# Shaping an antibody against NAD kinase

Our target is NAD kinase from Syntrophomonas wolfei subsp. wolfei, the enzyme that phosphorylates NAD to make NADP. The site spans strands and loops, mixing charged side chains with hydrophobic patches.

Here is the target: MKIILVNNRFKENTEKKAQEIAGQLSALNVEVIIDNGLDEPYAGTVDFIMVLGGDGTMLRAARRYGQRAIPVLGVNMGTVGFLSNIEINELAEYLPLILREEYSLEARMMLEVAVFQQQSLLTRVFCLNELLLRSNSPRMLSFALEISGQKLEPYRGDGLIVSTTTGSTAYSLSAGGPIADPQLDAFIVTPVASHIINKRPLVVSPEREISLHLLEEREAIIGIDGQIKMDFGAENRVLIKRAPHPLLMVNLKAKPFFTSIDRSLQRQ

And here is our starting antibody Fv: VH: QVQLVESGGGVVQPGRSLRLSCTASGFTFSSYGVHWVRQAPGKGLEWVAAISYEGSNKYYAESVKGRFTISRDNSKNILFLQMDSLRLEDTAVYYCAKDRIYYGKSFYGMDVWGQGTLVTFSS VL: DIQMTQSPSSVSASVGDRVTITCRASQGIKSWLAWYQQKPGKAPKLLIYAASSLQSGVPSRFSGSGSGSDFTLTISSLQPEDFATYYCQQDNYFPLTFGGGTKVEHK

The two are predicted to dock like this:
């Protein structure tokens, strides 16, 4: 059995703990590849991915490995997030189930994001939470949104979020979007500080294709999962689809989603 | 230079057929939607047809639906208009025009035009 | 089909004048309206798209406004090269449709 162990190298406790867990797994004849973010994603065949850390570390793992249909387990090492399933002090208890593959999987929709400059593809990325288009200056943006070939009224404001249901509790929520059950597949399109009266968040079928482009020269940014940023201008366009594969999240311990929402809302 | 050049116009008899071509250069033709627009002598502009960048979506004005067929060959950078069952009211200069947005499934304005090709009838 | 009604059909104006041309759609087209300029014997030239967005290379004396059904093209100070025919076009619904044109000519 071969496992990728994902951690965040900038947190000393997670690095030490990752090495301890790797040693424990090696003693059980499990081959361990550590991904601390320094190197390119491991390209070889693996059976399981274990993420040590919070939601941010899970987002990176999803972008790197989410399209490979590999089970991904979130292991919390501190503050409980939306994407962890077990606590670090419970790992020894659940490790036999992991090794015997005695767990269920929950599919979480991802976005496929393609960014163009003029006619050329600049990049294609996959993300778990959201794409953000936002102004990078005091001036508001004017931009076009197309959903499956249908042009909506042009948007005017600070920007727009296109999120998954998993991303509904992230930036989309702060911008006024609805909380969505992560077991649903949908796009959630949330305006950011819209100046157009009655622009409301939209919930859109995951079968749709979404595109964005600016209608005026302005300094803008595309943000991905709050972790990747790129400049966006009048010569750019972004296309968004449901990614070919969902993230396969391991479920060893029941985690009541709606209880987690209440706690997270109180922490604002 | 971004350029569109129409050809295939001429004098025909009513009821006959004609195929117009539009050759594109100076840009990636396969990335853009393209249009045919016509203008009868002394008259205004009339949109005729459009085709999406990949060629799968085709749209027609009611006056030409069923008689005209728009198509494209992205490997040769050519737009076509097959005009069947021609009528006297089809007399016009025919322009091809590029849409401004690449990889769009809709159309956002015609930013580059050819100089046109004239279709007339022997009278 | 969306009917696009332009007024006036012609305007006599002098260099330096402010010229205003209106365009009305028979039903709401959001802000999806373009303006074109055409000189005799020439292909049309895109001026404005999405009601108010200025095409690259078009002088800033041209501006567009409006949404829904009512739209305006304004030339703030007419220049000798602006004597031409102007067309609006909606691109919200198929078939795409042009207005009848407005000729701006020498007084």
């Amino acid at each position: 059995m071969k496992i990728i162990l994902v951690n965040n190298r900038f947190k000393e406790n997670t690095e030490k703990k990752a090495q301890e867990i790797a040693g424990q797994l090696s003693a059980l004849n499990v081959e361990v590849i550590i991904d601390n973010g320094l190197d390119e994603p491991y390209a070889g065949t693996v059976d399981f991915i274990m993420v040590l850390g919070g939601d941010g570390t899970m987002l990176r793992a999803a972008r790197r490995y989410g399209q490979r249909a590999i089970p991904v387990l979130g292991v919390n090492m501190g503050t409980v997030g939306f994407l962890s399933n077990i606590e670090i002090n419970e790992l020894a208890e659940y490790l036999p189930l992991i090794l015997r593959e005695e767990y269920s999987l929950e599919a979480r929709m991802m976005l496929e994001v393609a960014v163009f400059q003029q006619q050329s593809l600049l990049t294609r990325v996959f993300c778990l939470n959201e794409l953000l288009l936002r102004s990078n200056s005091p001036r508001m943006l004017s931009f076009a949104l197309e959903i499956s070939g249908q042009k909506l009224e042009p948007y005017r404001g600070d920007g727009l979020i296109v999120s998954t249901t998993t991303g509904s509790t992230a930036y989309s929520l702060s911008a006024g979007g609805p909380i969505a059950d992560p077991q649903l597949d949908a796009f959630i399109v949330t305006p950011v500080a819209s100046h157009i009266i009655n622009k409301r968040p939209l919930v859109v079928s995951p079968e749709r294709e979404i595109s964005l482009h600016l209608l005026e020269e302005r300094e803008a940014i595309i943000g991905i999962d709050g972790q990747i940023k790129m400049d966006f201008g009048a010569e750019n366009r972004v296309l968004i689809k449901r990614a070919p594969h969902p993230l396969l999240m391991v479920n060893l311990k029941a985690k009541p989603f709606f209880t987690s929402i209440d706690r997270s809302l109180q922490r604002q | 230079q971004v350029q569109l050049v129409e050809s295939g116009g001429g004098v025909v008899q009513p009821g006959r057929s004609l195929r117009l071509s539009c050759t594109a250069s100076g840009f990636t033709f396969s990335s853009y939607g393209v249009h045919w627009v016509r203008q009868a002598p002394g008259k205004g502009l009339e949109w005729v047809a459009a085709i999406s960048y990949e060629g799968s979506n085709k749209y027609y004005a009611e006056s030409v639906k069923g008689r005209f067929t728009i198509s494209r060959d992205n490997s040769k950078n050519i737009l076509f208009l097959q005009m069947d069952s021609l009528r006297l009211e089809d007399t016009a200069v025919y322009y091809c025009a590029k849409d401004r947005i690449y990889y769009g499934k809709s159309f956002y304005g015609m930013d580059v035009w050819g100089q046109g090709t004239l279709v007339t009838f022997s009278s | 089909d969306i009917q696009m009604t332009q007024s006036p059909s012609s305007v006599s104006a002098s260099v330096g004048d402010r010229v205003t041309i209106t365009c009305r759609a028979s039903q709401g087209i959001k802000s999806w309206l373009a303006w074109y300029q055409q000189k005799p014997g020439k292909a049309p030239k895109l001026l404005i798209y999405a009601a108010s967005s200025l095409q690259s290379g078009v002088p800033s004396r041209f501006s567009g406004s409006g949404s829904g059904s009512d739209f305006t093209l304004t030339i703030s100070s007419l220049q000798p090269e602006d004597f031409a025919t102007y067309y609006c076009q909606q691109d919200n619904y198929f078939p795409l449709t042009f207005g009848g044109g407005t000729k701006v000519e020498h007084k």

Every structure and outcome we discuss is computed, not measured. Numbering runs sequentially along each chain. I label antibody residues heavy or light; unlabelled residues belong to the target. Each round builds on the best design so far, the reference.

## Round 1

We begin with heavy Gly104→Lys/Lys105→Gly. The glycine grazes Glu146 and Arg237; the lysine salt-bridges Glu209, and its backbone hydrogen-bonds to Glu146.

Predicted affinity holds roughly steady, and we keep the reference. Both lysine contacts disappear, but new light-chain hydrogen bonds to Arg156 and Glu216 may compensate.

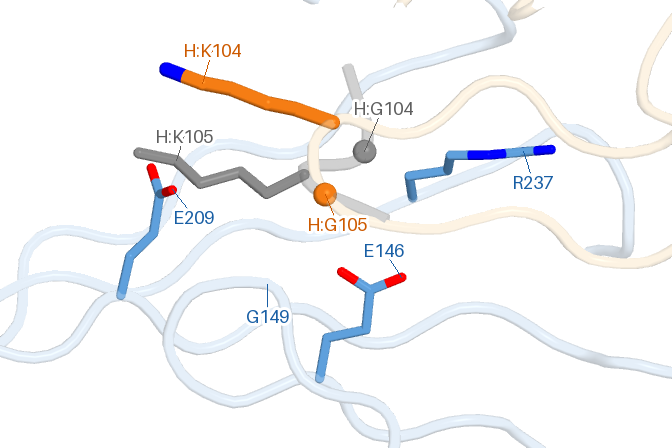
Heavy Gly104→Lys/Lys105→Gly, with old side chains gray, new ones orange, and target Glu146, Gly149, Glu209 and Arg237 blue. These views use one predicted model apiece and draw its polar contacts as dashes; some don't hold up in repeat predictions, and the text doesn't count them.

## Round 2

Now consider heavy Tyr103→Phe/Gly104→Ser. The tyrosine rests against Phe116 and Gln119, hydrogen-bonding to the latter's backbone; the glycine offers little contact.

This design is predicted to bind far more tightly and becomes the reference. Phenylalanine preserves the packing, while serine adds a hydrogen bond to Glu146. That hydroxyl–carboxylate pairing plausibly helps, though neither substitution is tested alone.

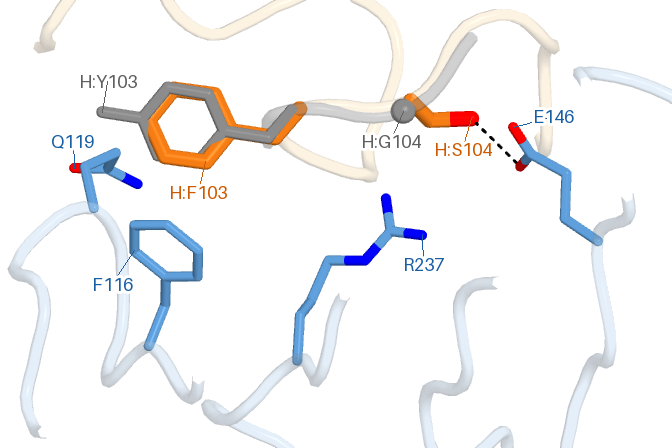
Heavy Tyr103→Phe/Gly104→Ser with Phe116, Gln119, Glu146 and Arg237.

## Round 3

Next come heavy Phe103→Tyr/Ser104→His and light Phe94→Arg. Heavy Phe103 contacts Phe116 and Gln119, the serine bonds to Glu146, and light Phe94 has no lasting partner.

The modelled interaction probably gets weaker. Histidine bonds to His213 and arginine to the Gly149 backbone, but the serine's bond goes, as do heavy Tyr102's bonds to Arg237. Perhaps the larger ring disturbs its neighbours.

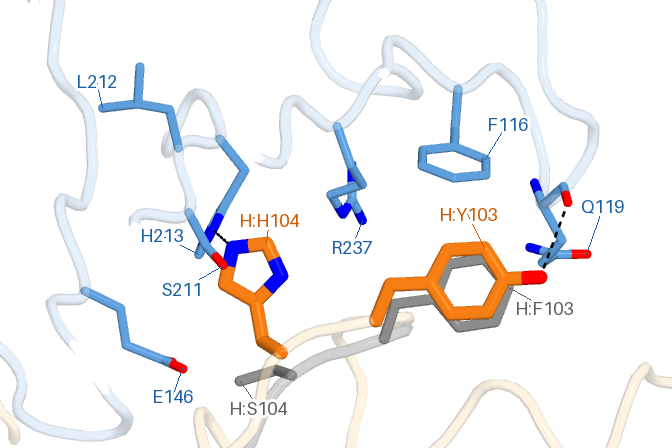
Heavy Phe103→Tyr/Ser104→His with Gln119, Glu146, His213 and Arg237.

## Round 4

We try heavy Tyr53→Asp/Phe103→Tyr and light Phe94→Arg. Of these, only heavy Phe103 engages the target, at Phe116, Gln119 and Arg237.

Predicted affinity falls sharply. Tyrosine keeps those partners, aspartate merely brushes Gln119, and light Lys30 loses its bond to the Lys151 backbone. These small changes hardly explain the drop.

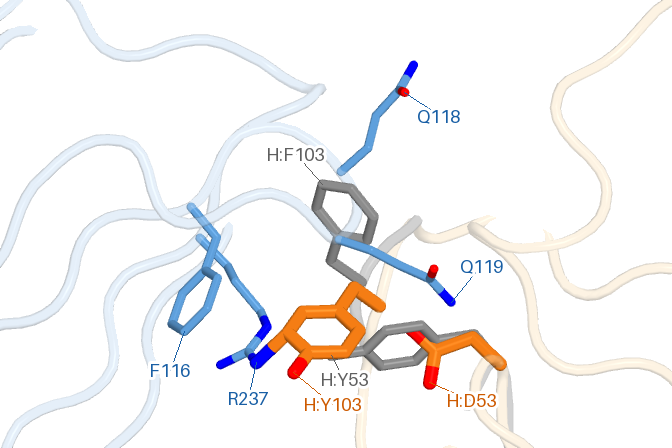
Heavy Tyr53→Asp/Phe103→Tyr near Phe116, Gln119 and Arg237, with the old binder overlaid on the new pose.

## Round 5

What about heavy Phe103→His with light Phe94→Arg? The first ring lies against Phe116 and Gln119; the second has no stable contact.

We expect a slightly weaker binder. Histidine keeps the same contacts and arginine skims Gly149. A more polar ring may suit Phe116 less well.

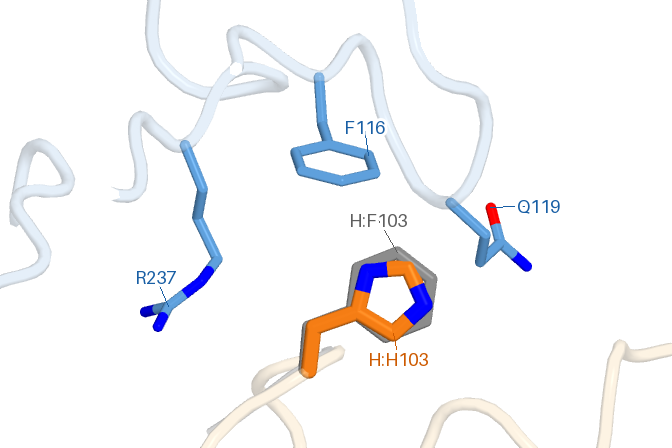
Heavy Phe103→His with Phe116, Gln119 and Arg237.

## Round 6

Here we combine heavy Phe103→Tyr/Ser106→Glu with light Phe94→Arg. The serine touches Lys151, and both phenylalanines start as before.

The design underperforms badly in silico. Glutamate reaches Gln150 and Lys151, but heavy Tyr102 and heavy position 103 both lose Phe116. An acid placed near Glu146 may shift the loop.

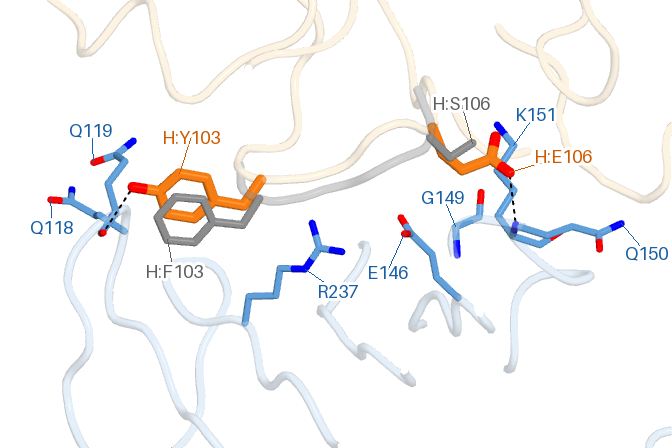
Heavy Phe103→Tyr/Ser106→Glu with Gln119, Glu146, Gln150 and Lys151.

## Round 7

Take heavy Ser31→Thr/Tyr102→Thr/Ser104→Arg/Ser106→His. The serines meet Gln119, Glu146 and Lys151 respectively; the tyrosine nestles among Phe116, Gln118, Gln119 and Arg237.

This variant is predicted to bind more weakly. All three serine replacements gain contacts, but heavy Thr102 retains only a bond to the Gln118 backbone. Losing the aromatic ring likely outweighs those gains.

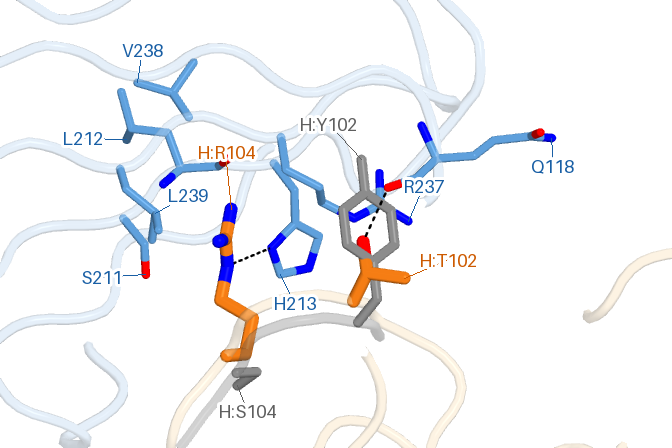
Heavy Tyr102→Thr/Ser104→Arg with Gln118, Ser211, His213 and Arg237.

## Round 8

Still working from round 2, we make heavy Phe103→Tyr/Ser106→Ala and light Ser53→His/Gln89→Leu/Phe94→Arg. The heavy pair packs against Phe116, Gln119 and Lys151; among the light residues, only the serine engages, bonding to the Leu215 backbone.

Predicted affinity rises slightly, and all five substitutions enter the reference. Tyrosine regains its Gln119 bond, and alanine fits against Glu146 and Lys151. Histidine bonds to Ser142 and covers Leu215 and Glu216, while arginine bonds to the Gly149 backbone. Any of these might contribute.

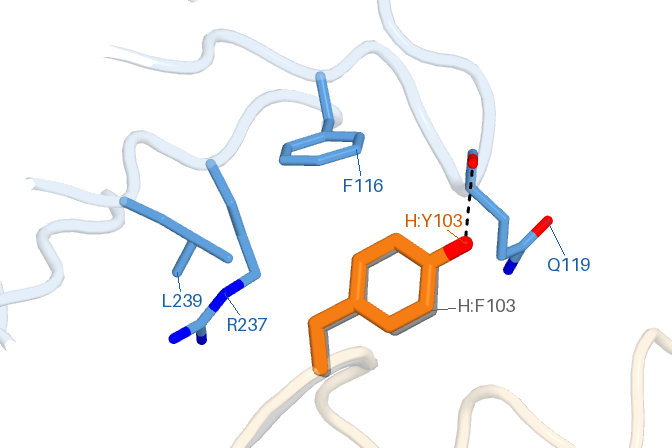
Heavy Phe103→Tyr with Phe116, Gln119, Arg237 and Leu239.

## Round 9

We turn to heavy Lys105→His and light Ser52→Lys. The old lysine's backbone bonds to Glu146; the serine has no regular partner.

The modelled interaction is essentially unchanged, so the reference stays. Histidine preserves the backbone bond, which may explain the tolerance. The new lysine sits near like-charged Arg156, and light His53 loses its Ser142 bond, without evident net cost.

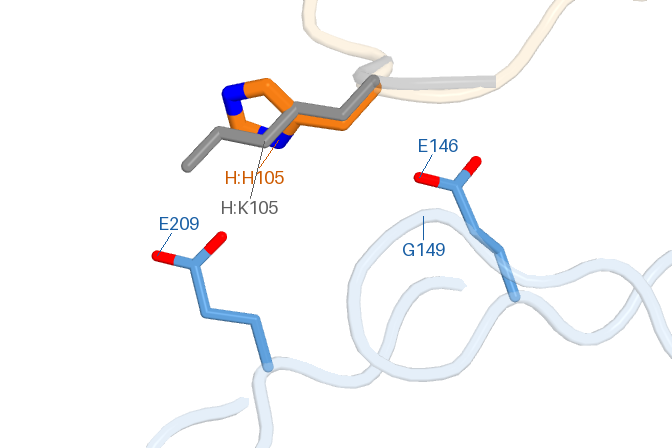
Heavy Lys105→His with Glu146, Gly149 and Glu209.

## Round 10

With heavy Asp99→Glu and light Leu89→Gln, we replace residues that make no persistent target contact.

Predicted affinity probably falls, and we keep neither. The replacements also stay off the target, yet light Arg94 loses its Gly149 bond, possibly through an indirect loop adjustment.

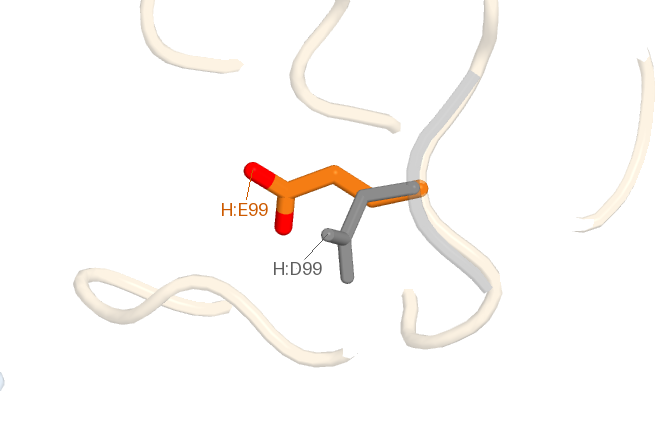
Heavy Asp99→Glu, with no target residue close enough to show.

## Round 11

Now light Leu89→Gln accompanies heavy Tyr53→Ser. Again, neither original residue steadily touches the target.

This pair slightly underperforms in silico and is dropped. No new contacts appear, so the interface offers no explanation.

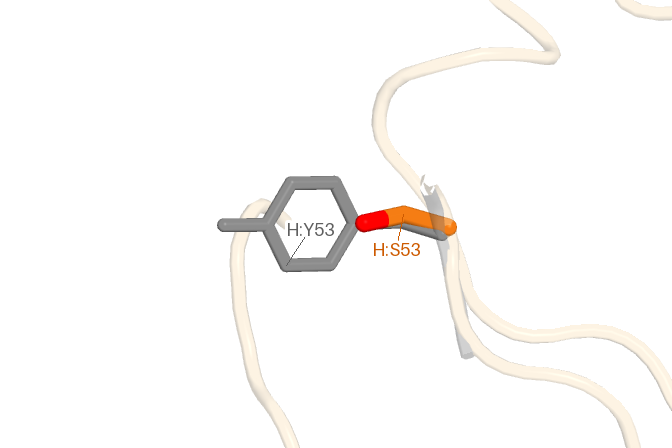
Heavy Tyr53→Ser, with no target residue in range.

## Round 12

Consider light Gln55→His/Leu89→Gln, both at positions without regular target partners.

The design is predicted to bind about as tightly, and the reference stands. Both replacements remain uninvolved, consistent with little effect.

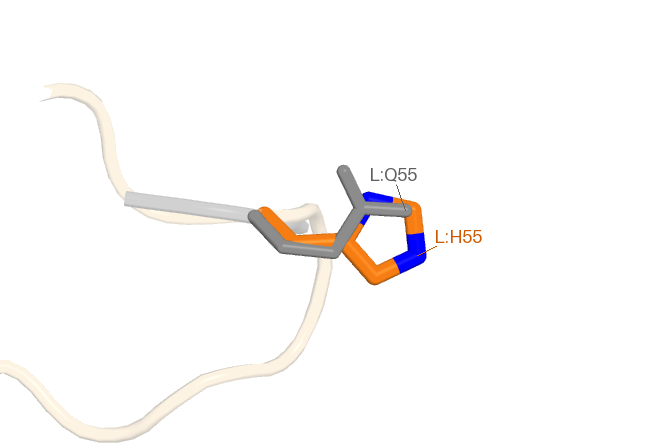
Light Gln55→His, with no target residue nearby.

## Round 13

Next we make heavy Tyr32→Phe and light Ser52→Lys/His53→Phe. The tyrosine touches and hydrogen-bonds to Gln119, the serine is unengaged, and the histidine contacts Ser142, Leu215 and Glu216.

The modelled interaction gets slightly stronger, giving us a new reference. Both phenylalanines give up hydrogen bonds but pack against the same partners; lysine makes no lasting contact. A nonpolar ring may suit Leu215, though we cannot separate the effects.

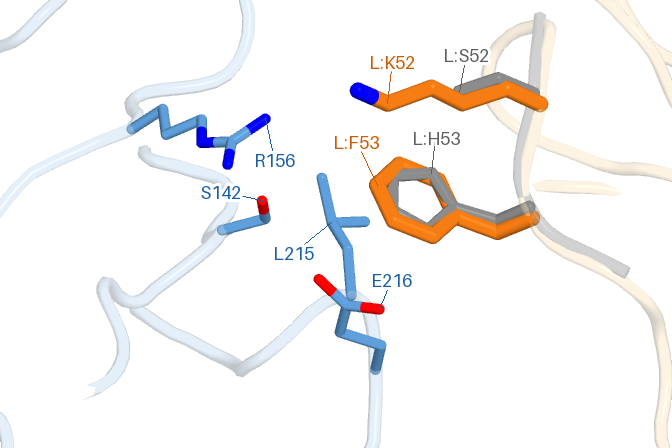
Light Ser52→Lys/His53→Phe with Ser142, Arg156, Leu215 and Glu216.

## Round 14

Heavy Ser31→Leu replaces a small residue lying against Gln119.

Predicted affinity barely moves, so serine stays. Leucine also touches Gln119, which gains bonds to heavy Thr28 but loses contact with heavy Tyr103, perhaps an even trade.

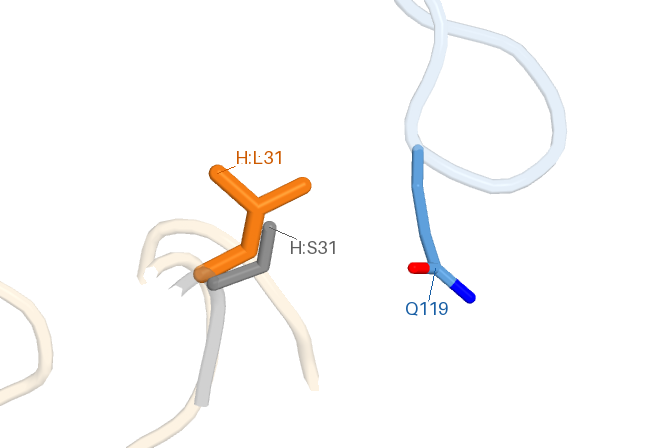
Heavy Ser31→Leu with Gln119.

## What this target wants

Our best design comes from round 13 and is expected to be a far stronger binder than the start. It carries heavy Tyr32→Phe/Gly104→Ser/Ser106→Ala and light Ser52→Lys/Ser53→Phe/Gln89→Leu/Phe94→Arg.

Here is its sequence: VH: QVQLVESGGGVVQPGRSLRLSCTASGFTFSSFGVHWVRQAPGKGLEWVAAISYEGSNKYYAESVKGRFTISRDNSKNILFLQMDSLRLEDTAVYYCAKDRIYYSKAFYGMDVWGQGTLVTFSS VL: DIQMTQSPSSVSASVGDRVTITCRASQGIKSWLAWYQQKPGKAPKLLIYAAKFLQSGVPSRFSGSGSGSDFTLTISSLQPEDFATYYCLQDNYRPLTFGGGTKVEHK

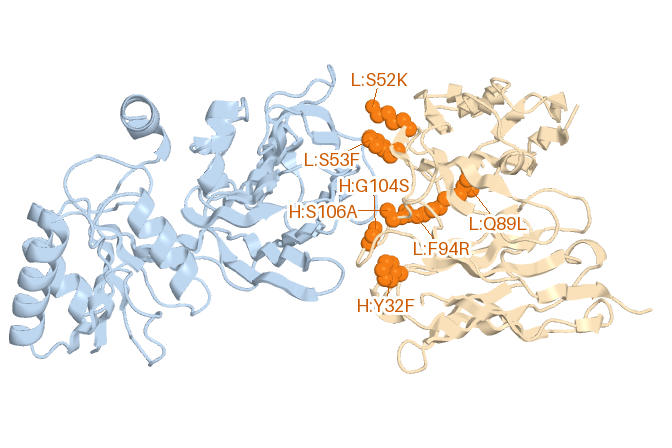
The whole complex, with the target pale blue, the antibody pale orange and substituted side chains as orange spheres.

The predictions favor an aromatic pair against Phe116, Gln119 and Arg237: tyrosine at heavy 102, and tyrosine or phenylalanine at heavy 103. Near Glu146 they favor small residues, with hydrogen-bonding serine at heavy 104 and alanine or serine at heavy 106.

They also favor designs that surround Lys151 with the rings of heavy Tyr108 and light Trp32 and the charge of light Asp91, although we never vary those. A ring at light 53 appears to suit Leu215.

Judging from combined substitutions, the predictions argue against shrinking heavy Tyr102, trading heavy Ser104 for something bulky, or putting an acid at heavy 106. New contacts seem a poor bargain when they cost the aromatic pair its packing or its bonds to Arg237.